Minibinder design against Alistipes cysteine dioxygenase

Target, cysteine dioxygenase from Alistipes (possibly a single domain of it): MKKTTLADNLPECSAAAAGFGDFFSGLLETTAAKTIDDALGQQIRAYVLGWLQTHPLTAFDDYSDTAYRRTYLGRCPATGWEAIVMSWKNGNRTSIHAHPQFAGYHIADGTFRLEIFEPAAGGAARLTESAVVEGPCAFFAVGAPGRFDNHIHRITCLSDTGHSLHVYSDDALRGEVYREE

Starting minibinder, 67 residues: MDYSKYEVKEVWELPGGWFVVEMEDKNGTIVQLVLSPEQDEKFYEEHKDYFKKYLGEDVEELEEELK

The site centres on the target strand R69 to Y72 and the preceding loop, D62 to Y68. Binder strand 3 pairs with that strand, while the binder's N-terminal loop and helix 1 meet the loop. Binder strands 1 and 2 reach the target's N-terminus, T94, S95, L173 and V177. All structures and effects on binding are a prediction model's estimates, presumably reasonable but not measured.

Mutations are always in the binder. Each design is made from, and compared with, the best so far, called the parent sequence.

Design 1. W12S+N27K+L33H changes W12, which lies against target K2 and K3, N27, which hydrogen-bonds to the target C13 backbone, and L33, which rests on target R69. Predicted affinity falls sharply. The binder cannot be placed reliably; losing nonpolar surface on two strands may contribute, but the mutations cannot be judged separately.

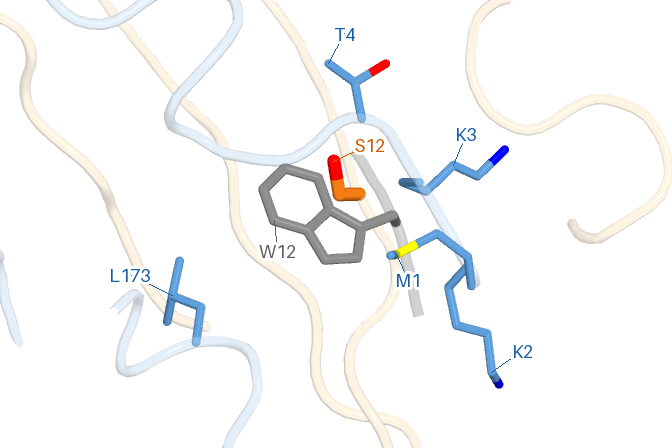
W12S beside target M1 to T4 and L173, with the old side chain gray, the new one orange and target residues blue. In every panel, a dashed line is a polar contact in that particular model; only those that persist from model to model count as bonds in the text.

Design 2. E22G+D25K replaces two acidic residues of strand 2 that only graze target K3 and S14, respectively. The design is predicted to bind far worse, with no dependable placement. Such faint contacts explain little, though glycine may destabilize the strand and the charge shift may matter.

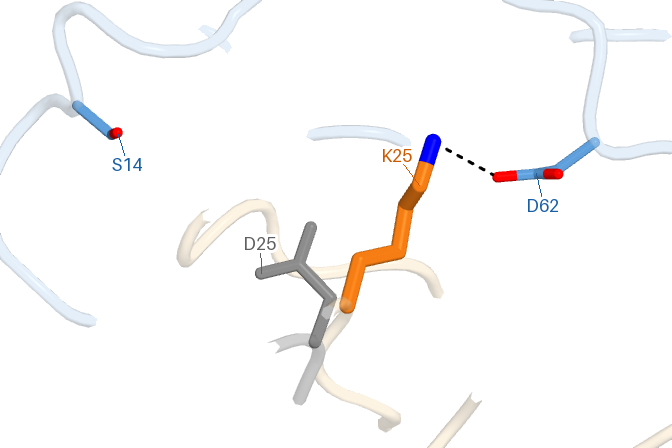
D25K with target S14 and D62.

Design 3. Q32W alters the middle of strand 3, where Q32 pairs its backbone with target R70, makes a further hydrogen bond to it, and lies against R70 and Y72. This mutation alone is predicted to weaken binding greatly, and no convincing complex emerges. A rigid indole probably cannot reproduce the fit and polar contact of a slender glutamine.

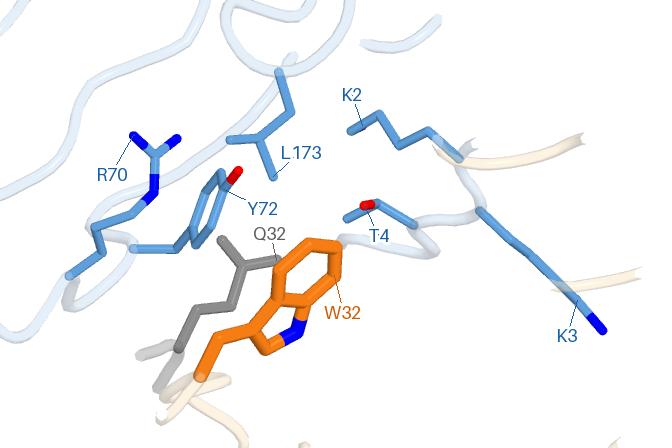
Q32W laid onto the parent's pose, with target K2 to T4, R70, Y72 and L173.

Design 4. W18L+V31W shrinks a strand 2 residue touching target T94 and S95 and enlarges a strand 3 residue touching target R69. The result is far inferior by the score, and the binder's position is uncertain. Crowding at the paired strands, loss of the W18 surface, or both could be responsible.

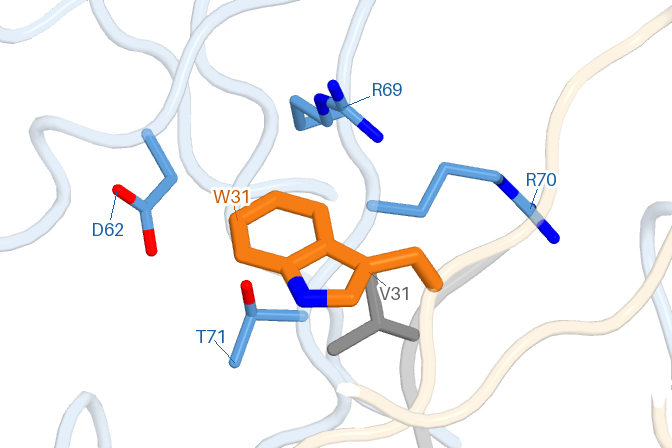
V31W with target D62, R69, R70 and T71.

Design 5. D25K+V34P changes D25, in marginal contact with target S14, and V34, which sits against target Y68. Predicted affinity falls, and no reliable arrangement is found. Proline lacks a backbone NH and plausibly distorts strand 3, although D25K, shared with design 2, may also contribute.

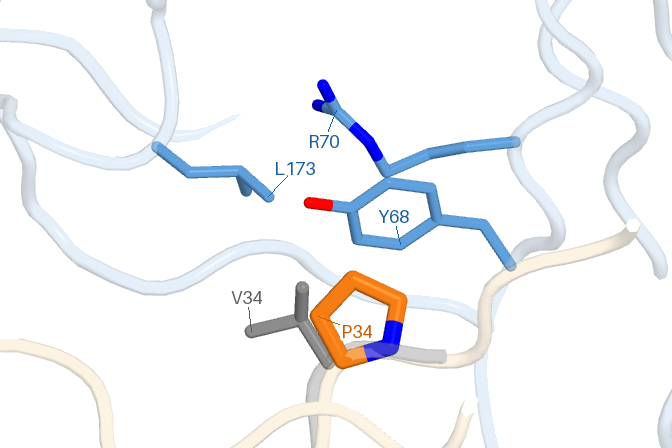
V34P with target Y68, R70 and L173.

Design 6. V8L+T29N changes V8 in strand 1, which has no lasting target contact, and T29 in strand 3, which hydrogen-bonds to the target S14 backbone. The design is predicted to bind far better and becomes the parent sequence. N29 now lies against target A16 and A17 and hydrogen-bonds to the A17 backbone. Binder L33 gains target S64, while binder L35 eases off target A67. The longer amide may suit this loop's backbone better than threonine does, but V8L could also help through the fold.

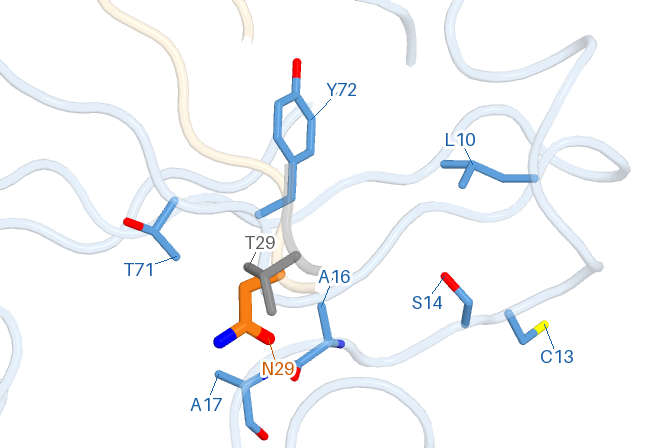
T29N with target L10, C13, S14, A16, A17, T71 and Y72.

Design 7. E10W+Q39H changes E10 in strand 1, now touching target M1, and Q39 in helix 1, which contacts target T66 and hydrogen-bonds to its backbone. Predicted affinity falls steeply. W10 meets target K3, and H39 stays against T66 without the hydrogen bond. Despite some gains, including backbone pairing of binder V34 with target Y68, binder F43 leaves T66 and binder L33 leaves target S64. A looser hold on the T66 loop is a likely cause.

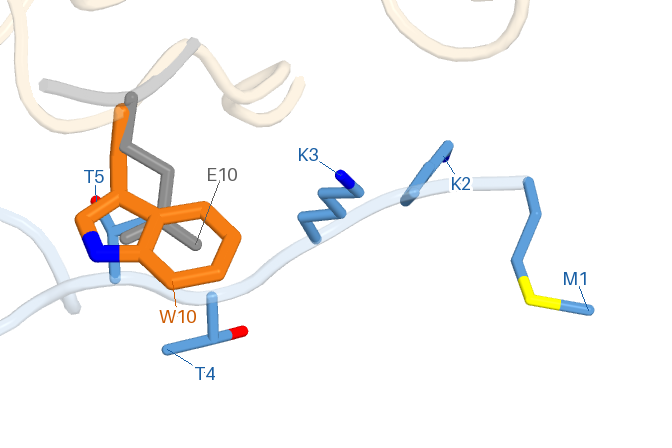
E10W with target M1 to T5.

Design 8. E10K reverses the charge of the same residue, which rests on target M1. It is predicted to strengthen binding and is carried forward. K10 has no persistent target contact, while binder M1 gains packing against target D62. These contacts do not clearly explain the gain; reducing the binder's considerable negative charge is one possibility.

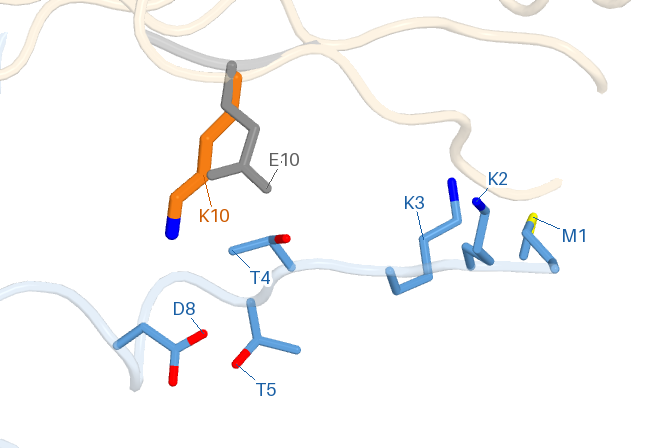
E10K with target M1 to T5 and D8.

Design 9. L14V+F43R+E61L changes L14 in strand 1, against target L173, F43 in helix 1, against target T66, and E61 in helix 2, which has no regular partner. The design is far inferior by the score and has no trustworthy placement. Shortening one nonpolar contact and putting a charge at another may undermine both sides of the interface.

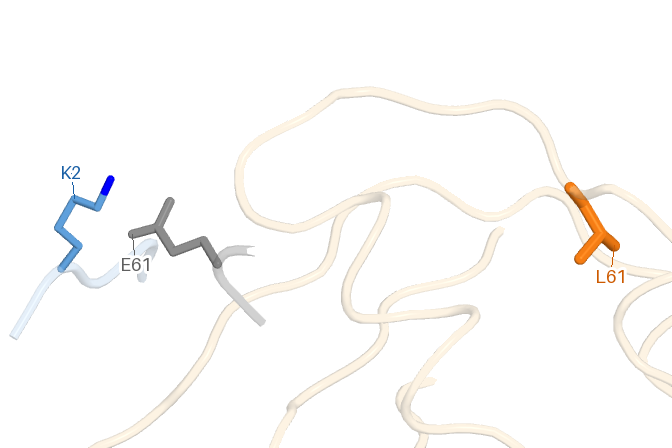
E61L laid onto the parent's pose, with target K2.

Design 10. L14I+Q39M alters the leucine on target L173 and the glutamine bonded to the target T66 backbone. It is predicted to bind much worse. I14 only brushes L173, M39 touches T66 without hydrogen bonding, and binder D2 loses its backbone hydrogen bond to target D62. As in design 7, losing the glutamine amide is a plausible cause, though it is not isolated.

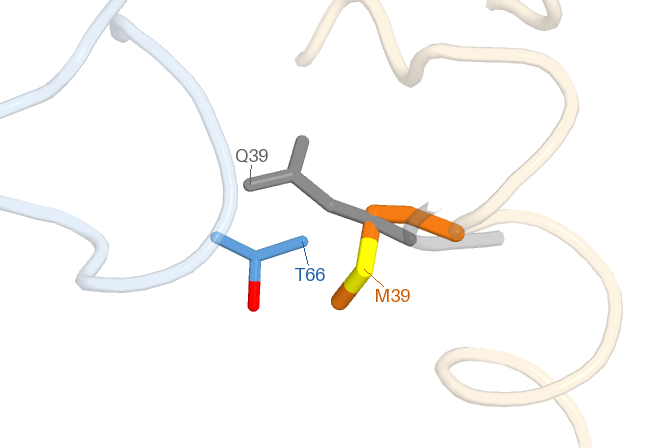
Q39M with target T66.

Design 11. M1L+I30S+Q39R changes three hydrogen-bonding residues: binder M1 pairs with the target Y63 backbone, I30 pairs with and leans on target Y72, and Q39 holds target T66. Predicted affinity falls greatly, and the binder adopts a different pose. L1 lies against target A46, L49 and Q53, while S30 and R39 merely skim the surface. Disturbing several anchors together probably removes the preference for the original site.

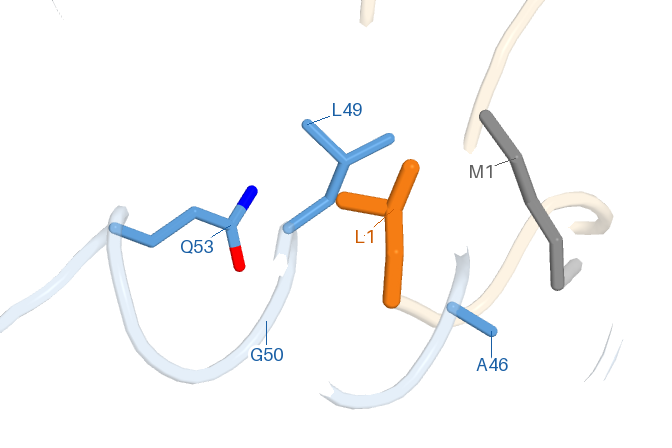
M1L, with the old binder laid onto the new pose, beside target A46, L49, G50 and Q53.

Design 12. E13D+Q32Y+E61L changes E13 in strand 1, touching target M1, Q32, now hydrogen-bonded to target R70 and Y72, and the unengaged E61. The combination is predicted to weaken binding severely, leaving the complex poorly defined. Together with Q32W, it suggests that an aromatic ring fits badly at position 32.

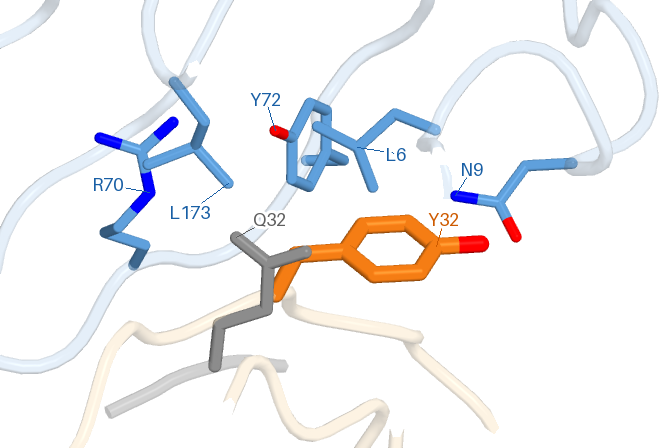
Q32Y laid onto the parent's pose, with target L6, N9, R70, Y72 and L173.

Design 13. L14F+E61K enlarges the residue on target L173 and reverses the charge of E61, which lacks a stable contact. This design is much inferior by the score. F14 lies against target V177 instead, and the backbone hydrogen bond from binder D2 to target D62 disappears. The ring may be too large to sit beside L173, although E61K cannot be excluded.

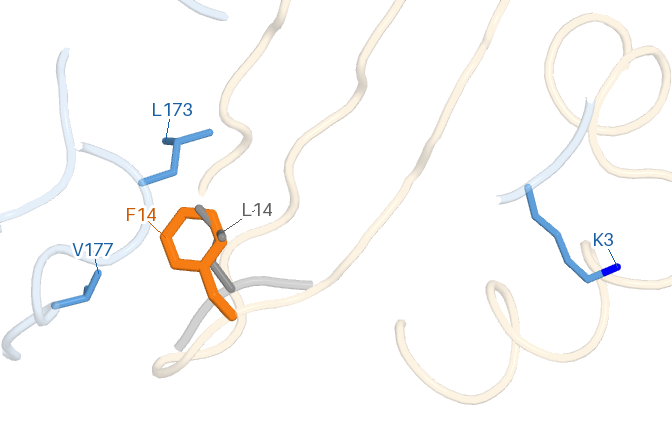
L14F with target K3, L173 and V177.

Design 14. S4A removes a hydroxyl from an N-terminal loop residue with no consistent target contact. Predicted affinity is essentially unchanged, and the parent sequence is kept. A4 also stays clear of the target, which probably explains the tolerance; elsewhere, binder L33 picks up target A67.

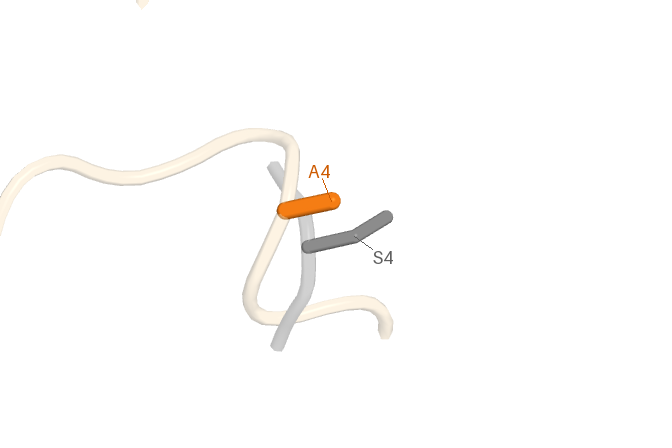
S4A, with no target residue near enough to draw.

Design 15. E13V+L33F+L35F changes E13, on target M1, and two strand 3 leucines: L33, against target S64 and R69, and L35, lightly touching target T66 and A67. It is predicted to bind far worse. V13 leaves the target, while both rings make fuller contact with the T66 loop. However, binder M1 and D2 lose their backbone hydrogen bonds to target Y63 and D62, suggesting that the added bulk displaces the binder's N-terminus.

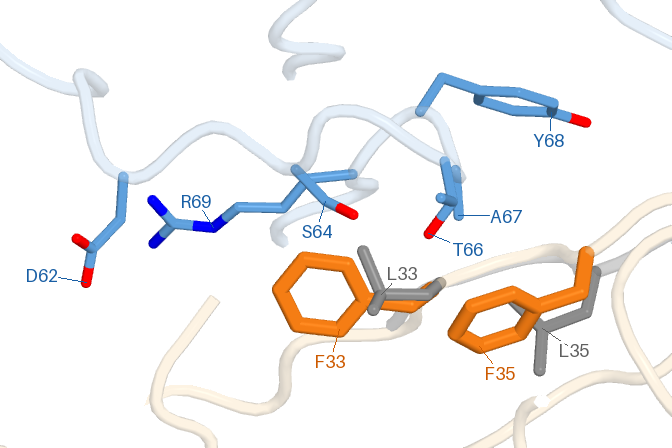
L33F and L35F with target D62, S64 and T66 to R69.

Design 16. W12Y+L14I+D40M changes W12 and L14, both now against target L173, and D40 in helix 1, which has no sustained contact. Predicted affinity rises, and the mutations are kept. Y12 meets target L6 and N9, I14 retains L173, and binder P15 shifts from target V177 to R174 and G175. Binder M1 gains target R69, while binder W18 and L33 lose target T94 and S64, respectively. The smaller ring may let strand 1 settle between the target's terminal segments. L14I also appears in design 10, so it does not decide the outcome alone.

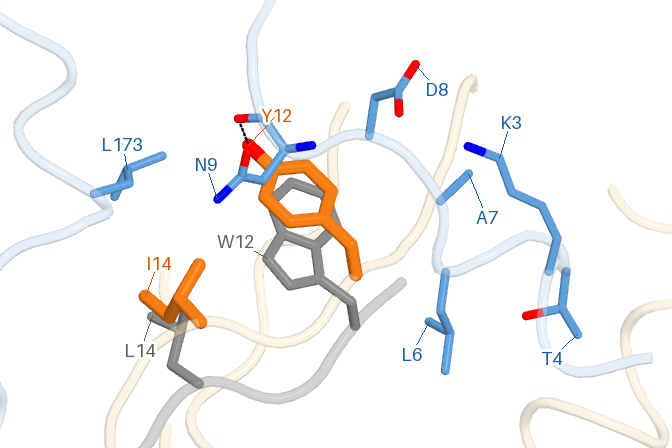
W12Y and L14I with target K3, T4, L6 to N9 and L173.

Design 16 is the best overall. It carries V8L+E10K+W12Y+L14I+T29N+D40M and is predicted to bind far better than the start, with a confidently modelled interface.

Final sequence: MDYSKYELKKVYEIPGGWFVVEMEDKNGNIVQLVLSPEQMEKFYEEHKDYFKKYLGEDVEELEEELK

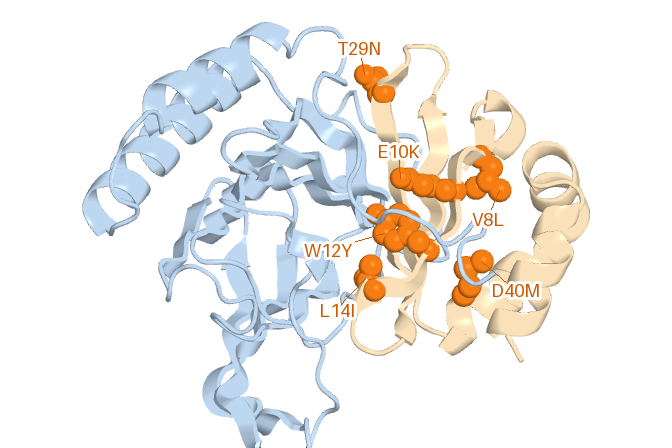
The final complex, with the target pale blue, the binder pale orange and side chains that differ from the start as orange spheres.

The predictions favor a binder strand that pairs with target R70 and Y72 through binder Q32 and I30. They favor glutamine at 32 and moderate aliphatic side chains at 30, 31 and 33 to 35. The adjoining target loop is held at both ends: binder M1, K5 and Y6 engage D62 through packing, a salt bridge and hydrogen bonding, while the binder Q39 amide and F43 ring engage T66.

At the edges, the preferred design has asparagine at 29 beside target A17, tyrosine at 12 beside target L6 and N9, and branched aliphatic residues at 14 and 20 on target L173. Binder E61 and E65 reach target T4 and L6. Lysine is favored over glutamate at 10, the only gain traced to a single mutation.

The predictions disfavor aromatic residues at 32 most clearly. From combined mutations, and so with less certainty, they also disfavor large rings at 14, 31, 33 and 35, glycine or proline introduced into the strands, and replacement of Q39. Extra packing appears to be a poor trade when it costs hydrogen bonds to the target's D62 to T66 loop.